The target was a Cro/C1-type HTH DNA-binding domain-containing protein from Paenibacillus.

Target sequence: MLKIKIKLKEAMKSRGITQMQLKEMSGVRQAAISELCRNDRVEVNLHMLEKISDALNISDISELLQFEEDKKDSL

Starting antibody Fv, numbered sequentially along each chain: VH: EVQLVQSGAEVKKPGASVKVSCKASGYTFANYYIHWVRQAPGQGLEWIGGIFPSVSKTIYRRKFQGRVTMTADTSTSTVYMELSSLRSEDTAVYYCARDTDRGLMYWGQGTLVTVSS VL: DVQVTQSPSSLSASVGDRVTITCRSSQSLRDEDGRNALSWYLHKPGKAPQLLIYEASNRFSGVPDRFSGSGSGTDFTLTISSLQPEDFATYYCMQHWSRPYTFGQGTKVEIK

Modelled complex:
Amino acid sequence: MLKIKIKLKEAMKSRGITQMQLKEMSGVRQAAISELCRNDRVEVNLHMLEKISDALNISDISELLQFEEDKKDSL
Amino acid sequence: EVQLVQSGAEVKKPGASVKVSCKASGYTFANYYIHWVRQAPGQGLEWIGGIFPSVSKTIYRRKFQGRVTMTADTSTSTVYMELSSLRSEDTAVYYCARDTDRGLMYWGQGTLVTVSS
Amino acid sequence: DVQVTQSPSSLSASVGDRVTITCRSSQSLRDEDGRNALSWYLHKPGKAPQLLIYEASNRFSGVPDRFSGSGSGTDFTLTISSLQPEDFATYYCMQHWSRPYTFGQGTKVEIK
């Protein structure tokens, strides 16, 4: 079964943007950004994603949310 | 102490451009938005847009899109707002303000821009 | 766009009066943490605006305790418990829940 993964860490890394910068750019709490980077959530707030996307100039949601194969299944 | 110091008053003709500066001190310049807000005579406050200097991220209110450009010089801790194709309704006092997640906490002294034929 | 509307547009009051100004948003300004993205400003002619209240109810540093804010979601109130001579000014609410940031139309507080 495919899993939905939050790719925020990768999106930030490719842009050279730190969690502190994203907090200031988006207005999203740093703790929430950290949780999203670790994929510690099964629920996501749409407004939070919109603020992050605006801050990072993301217009394609697939950059932030992607289906990924479970590692066990992919072997 | 956080301070924002703006350039002096400007008088312009319709169709010209104006560039207002905002020099910041007392904080880490590159890591906070600087916003621009104006007040035309007899009118309320109007948000124009902002810039996050370290990555030059700009946000503009749609009505100013295409006429406004904001830039930052991190070596001088200065933000610039340029407004082109000036009209008489652009006559206003223009303020820079530093954003935080708590709103606009620190303001420049304002710059009067007068557009007259 | 999120709109905020102030009431009244102007009022006349005497020193010592209690003054109440309201701000109504076209949608909730409450974030996922329960904080409201609504701030209040004082503006006098010839001077820069001054932040009074942030997150709907928190006084900014150096703001006298006669200023208080209340409300959540869509309905917000600024209260001046005992009006002083220096409080005759125009007051604005601003939402910063989403871009573009928008101000109320202002409330002018004048001497009676």

Each effect below reflects how a model rated a predicted interface, so structures and outcomes alike are computed, not measured.

The first mutant, heavy-chain K57M + light-chain R99K, scored below the starting design, which served as the baseline. Heavy-chain Lys57 in CDR-H2 had rested against target Met25, Ala55 and Asn57 while hydrogen bonding to Asn57 and the backbone of Asp54. Light-chain Arg99 in CDR-L3 had formed a salt bridge with that same aspartate. The mutant could not be placed reliably, so its contacts were unknown. Methionine resembles the greasy stem of lysine but lacks its hydrogen-bonding tip, a plausible cost, although this pair alone could not show which mutation mattered.

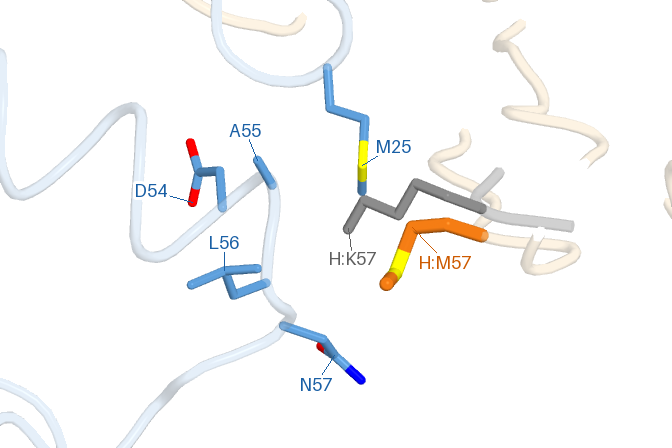
Heavy-chain K57M with target Met25, Asp54, Ala55, Leu56 and Asn57, showing the old side chain in gray, the new one in orange and target residues in blue. These views use one predicted model apiece and draw its polar contacts as dashes; a bond that most other predictions lack is treated as absent in the text.

Heavy-chain K57N + light-chain D33F was predicted to diminish binding. In the baseline, light-chain Asp33 in CDR-L1 lay against Arg29, on a target loop, and paired with its charge. Phenylalanine cannot form that salt bridge, and asparagine at heavy-chain position 57 may have been too short to reach the lysine's partners. With no dependable structure for the mutant, either loss remained a possible cause.

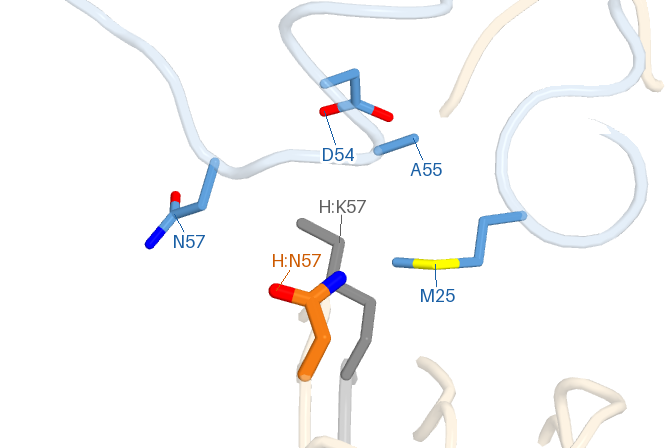
Heavy-chain K57N beside target Met25, Asp54, Ala55 and Asn57.

With light-chain R99K alone, predicted affinity was essentially unchanged, and the baseline kept its arginine. The lysine only grazed target Met25 and Asp54, giving up the salt bridge to Asp54. Elsewhere, light-chain Glu32 gained a salt bridge with target Lys51, so the original charge pair was perhaps dispensable, or perhaps offset by the new one. This also made heavy-chain K57M the likelier source of the drop in the first mutant.

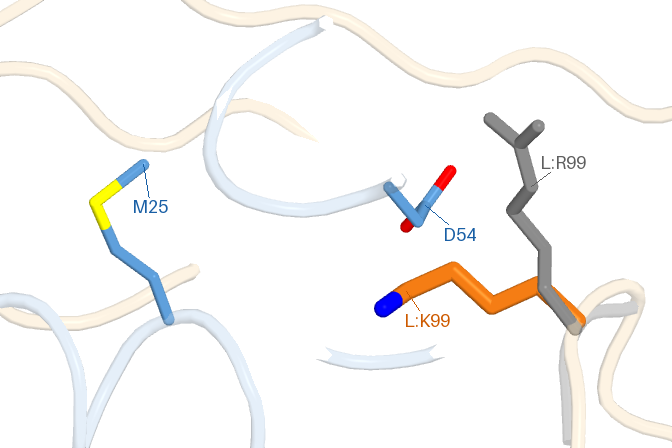
Light-chain R99K with target Met25 and Asp54.

Heavy-chain K57Y + light-chain W97L scored far below the baseline. Light-chain Trp97 in CDR-L3 had leaned on His47, in a target helix, and hydrogen bonded to it through its own backbone. The new arrangement was too uncertain to interpret. Leucine offers a histidine less surface than tryptophan does, and a rigid, neutral tyrosine is a poor mimic of lysine, so both mutations could have contributed.

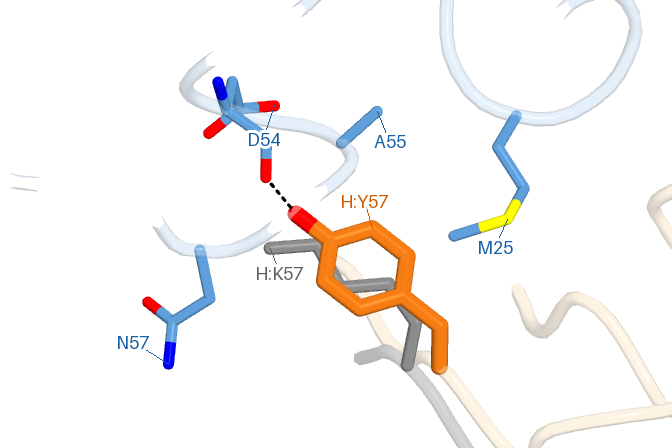
Heavy-chain K57Y among target Met25, Asp54, Ala55 and Asn57.

For heavy-chain T100N, in CDR-H3, predicted affinity decreased. The threonine had made no consistent contact with the target, and the mutant gave no trustworthy binding geometry, so the contacts did not explain this result. An effect on the shape of the loop was possible, but that was only a guess.

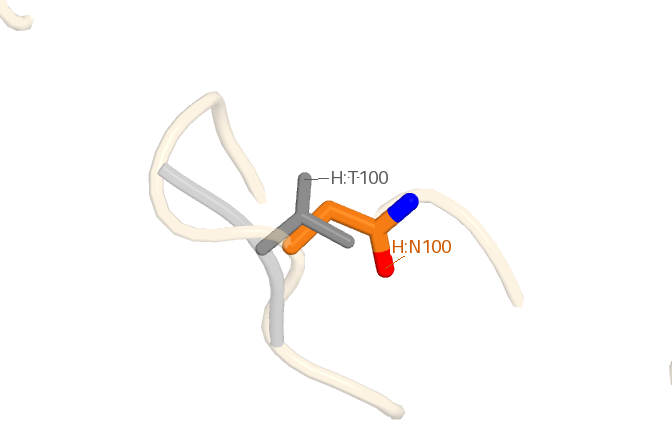
Heavy-chain T100N overlaid on the baseline pose, with no target residue near enough to draw.

Next came heavy-chain Y33M + light-chain D33E, which was predicted to diminish binding. Heavy-chain Tyr33 in CDR-H1 had sat against target Met25, and aromatic rings are common partners for methionine's polarizable sulfur. The first mutation removed that ring, while the second kept the negative charge facing target Arg29 but lengthened the side chain carrying it. Neither new residue could be located with confidence, and their effects could not be separated.

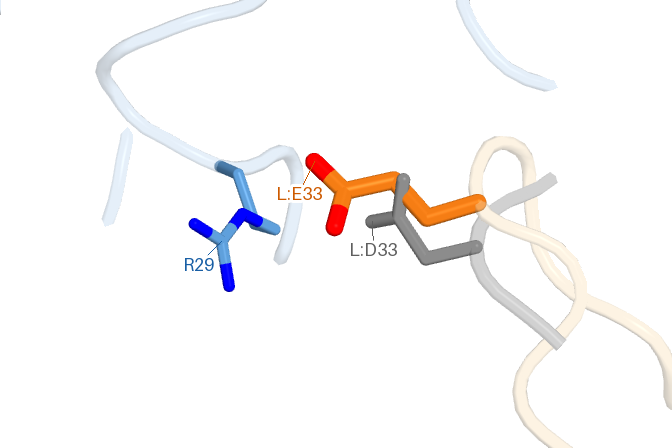
Light-chain D33E next to target Arg29.

Light-chain R35S, in CDR-L1, scored below the baseline. The arginine had only skimmed target Gly27 and Arg29, and the serine mutant's placement was unclear. Such faint contacts did not readily account for the drop. The long side chain may have helped to reach this target loop or to support its own, neither of which a small serine would do as well.

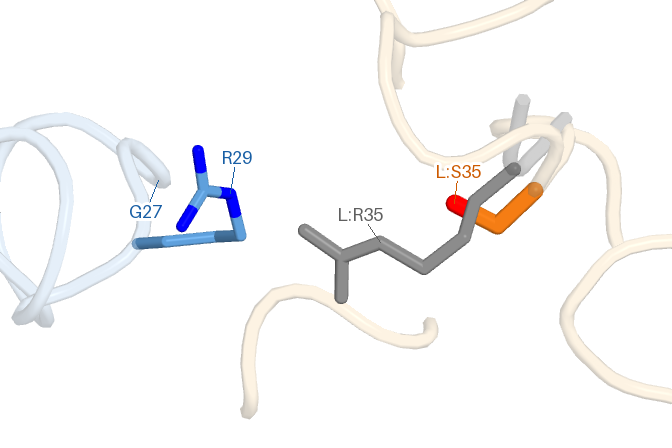
Light-chain R35S overlaid on the baseline pose, with target Gly27 and Arg29.

Light-chain S98T, in CDR-L3, scored about level with the baseline and was not carried forward. Serine and threonine both just brushed target His47. The mutation preserved the hydroxyl and added a methyl group, which apparently found little to gain or disturb at this marginal contact.

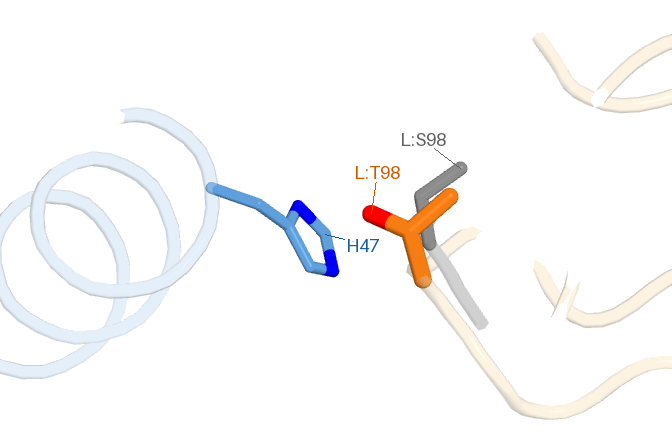
Light-chain S98T beside target His47.

With heavy-chain F52L, predicted affinity decreased sharply. This CDR-H2 phenylalanine had lain across Gln21, Glu24 and Met25, along one face of a target helix. No reliable complex emerged for the mutant. Since leucine is also hydrophobic, the result suggested that greasiness alone was insufficient, and that the broad, flat ring was what suited this surface.

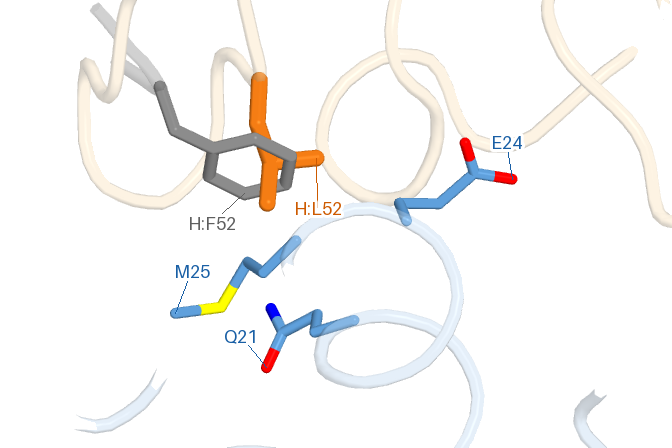
Heavy-chain F52L with target Gln21, Glu24 and Met25.

On its own, light-chain W97L was predicted to diminish binding. The leucine's contacts could not be established, but a backbone hydrogen bond does not in principle require tryptophan, so lost ring packing against target His47 seemed the likelier cause. The drop was smaller than when heavy-chain K57Y accompanied it, implying that replacing the lysine had added a cost of its own.

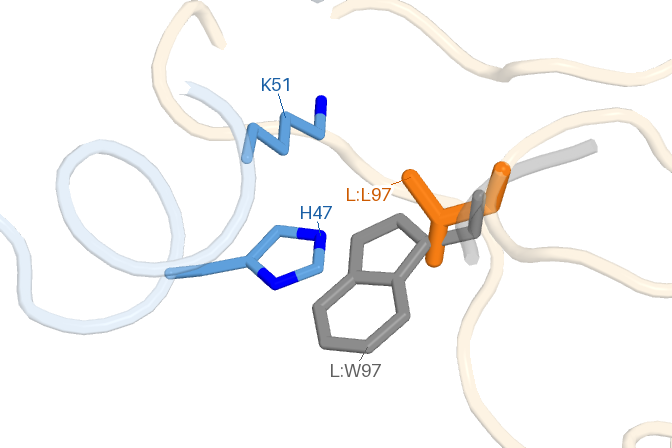
Light-chain W97L with target His47 and Lys51.

Heavy-chain Y33R scored far below the baseline. It exchanged the ring that had rested on target Met25 for a flexible, charged side chain, and left the binding geometry unresolved. Burying a charge against methionine is generally costly. Together with the earlier mutant containing heavy-chain Y33M, this was consistent with a preference for an aromatic residue here.

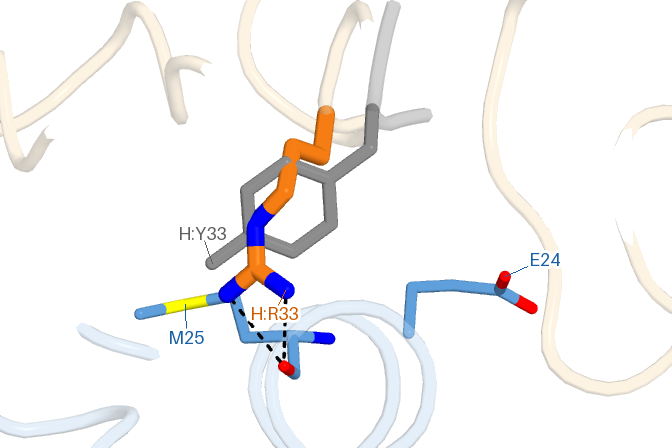
Heavy-chain Y33R near target Glu24 and Met25.

Heavy-chain D101Q, in CDR-H3, was predicted to boost binding and became the new baseline. The aspartate had made only glancing contact with target Lys23. Glutamine instead settled against target Glu24 and Gly27 and hydrogen bonded to the Glu24 backbone. Its extra length and its amide, which can donate a hydrogen bond where a carboxylate cannot, probably made this possible. Removing a negative charge near that glutamate may also have helped.

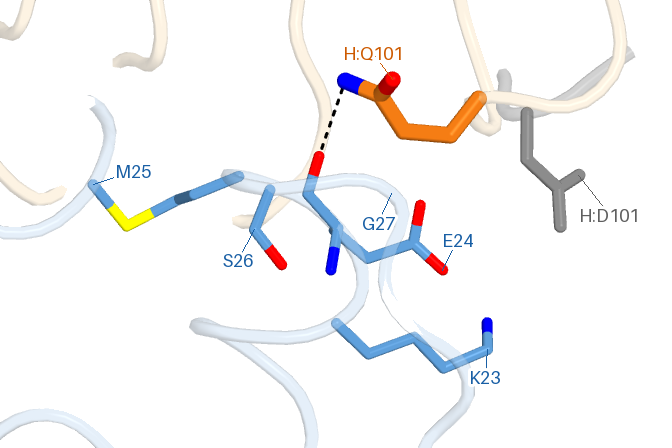
Heavy-chain D101Q alongside the target stretch from Lys23 to Gly27.

On that background, heavy-chain T100E + light-chain D33A left predicted affinity about the same, and neither mutation was kept. Heavy-chain Glu100 came just within reach of target Glu24, whereas threonine had lacked a regular partner. Light-chain Ala33 still touched target Arg29 but lost the salt bridge. Meanwhile, light-chain Arg35 gained packing against Arg29 and a hydrogen bond to the backbone of target Gly27. The salt bridge therefore looked replaceable in this setting, although opposing effects of the two mutations could have cancelled.

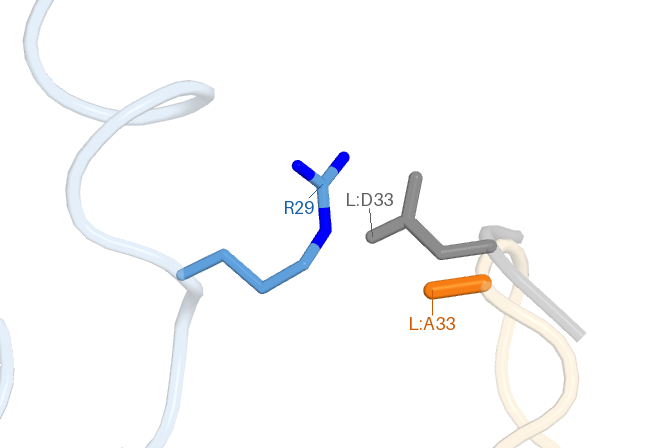
Light-chain D33A with target Arg29.

With light-chain R30K + D31Q, predicted affinity increased, and both mutations joined heavy-chain D101Q in the baseline. Neither original CDR-L1 residue had engaged the target consistently, nor did the new Lys30, but Gln31 formed a hydrogen bond with Lys51 on a target helix. Aspartate might seem the more natural partner for lysine, so glutamine's longer reach may have mattered more than charge. The contacts pointed toward D31Q, but no mutant isolated it, and the gain belonged to the pair.

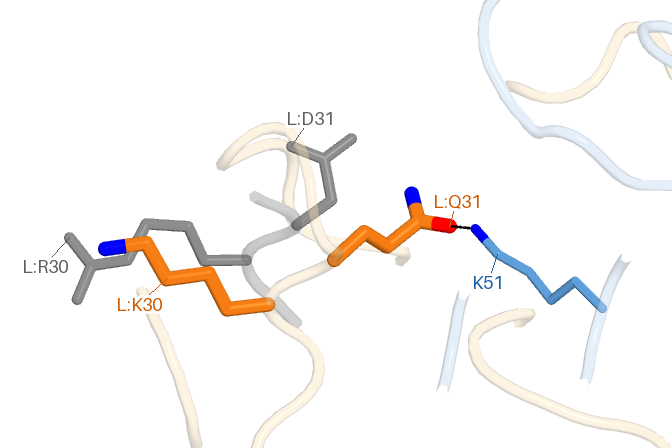
Light-chain R30K + D31Q with target Lys51.

Heavy-chain K57F + Q101S scored far below this updated baseline. There, heavy-chain Lys57 had packed against target Met25 and Ala55 and hydrogen bonded to Asn57 and the Asp54 backbone, while heavy-chain Gln101 had lain against target Glu24 and Gly27. The mutant's contacts were uncertain, but a phenylalanine side chain cannot supply those hydrogen bonds, and serine probably lacked glutamine's reach. How the loss divided between them was unknown.

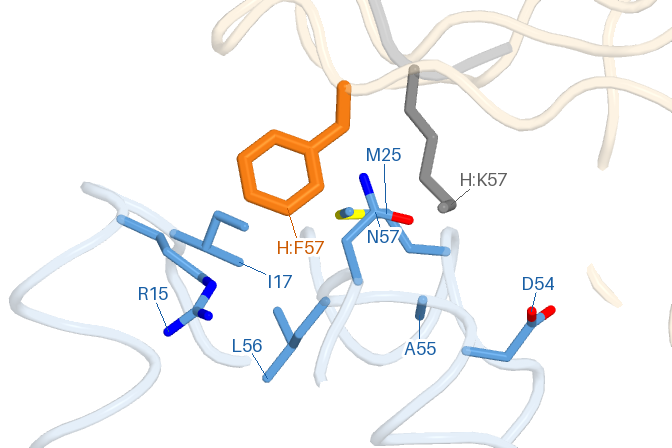
Heavy-chain K57F with target residues including Met25, Asp54, Ala55 and Asn57.

The best design overall carried heavy-chain D101Q + light-chain R30K + light-chain D31Q. It scored far above the starting design, and its interface was predicted with moderate confidence.

Final sequence: VH: EVQLVQSGAEVKKPGASVKVSCKASGYTFANYYIHWVRQAPGQGLEWIGGIFPSVSKTIYRRKFQGRVTMTADTSTSTVYMELSSLRSEDTAVYYCARDTQRGLMYWGQGTLVTVSS VL: DVQVTQSPSSLSASVGDRVTITCRSSQSLKQEDGRNALSWYLHKPGKAPQLLIYEASNRFSGVPDRFSGSGSGTDFTLTISSLQPEDFATYYCMQHWSRPYTFGQGTKVEIK

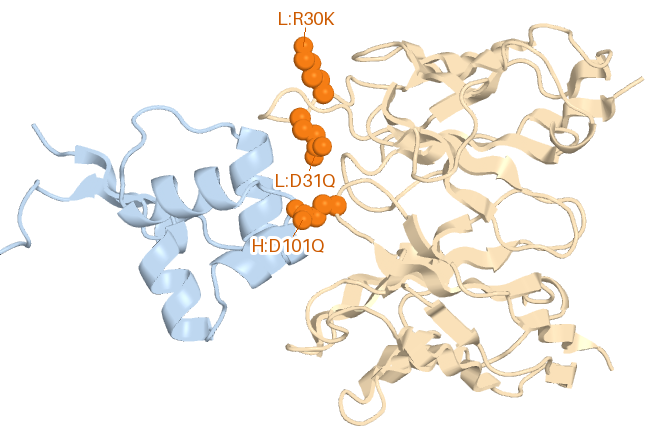
The final complex, with the target in pale blue, the antibody in pale orange and the side chains that differ from the start as orange spheres.

Taken together, the predictions favored aromatic side chains against the target helix bearing Gln21, Glu24 and Met25. Heavy-chain Tyr33 and Phe52 had the strongest support, with heavy-chain Tyr32 and Val55 adding packing and heavy-chain Asn31 and Ser54 hydrogen bonding to target Gln21. They also favored lysine at heavy-chain position 57, combining a nonpolar stem with a hydrogen-bonding tip: every mutant that replaced it scored lower, though each carried a second mutation. At heavy-chain position 101, neutral glutamine was preferred to aspartate. Its packing on target Glu24 and Gly27 persisted in the final model, although its hydrogen bond did not.

On the light-chain side, the predictions favored a large ring at position 97 against target His47, arginine at position 35 near the target Gly27 backbone, and Lys30 together with Gln31, which joined Glu32 in engaging target Lys51. The salt bridges from light-chain Asp33 and Arg99 appeared more negotiable, as did the choice of serine or threonine at light-chain position 98. The changes to avoid, by these predictions, were trading the key rings for aliphatic or charged side chains, replacing heavy-chain Lys57, shortening light-chain Arg35 to serine, and putting asparagine at heavy-chain position 100.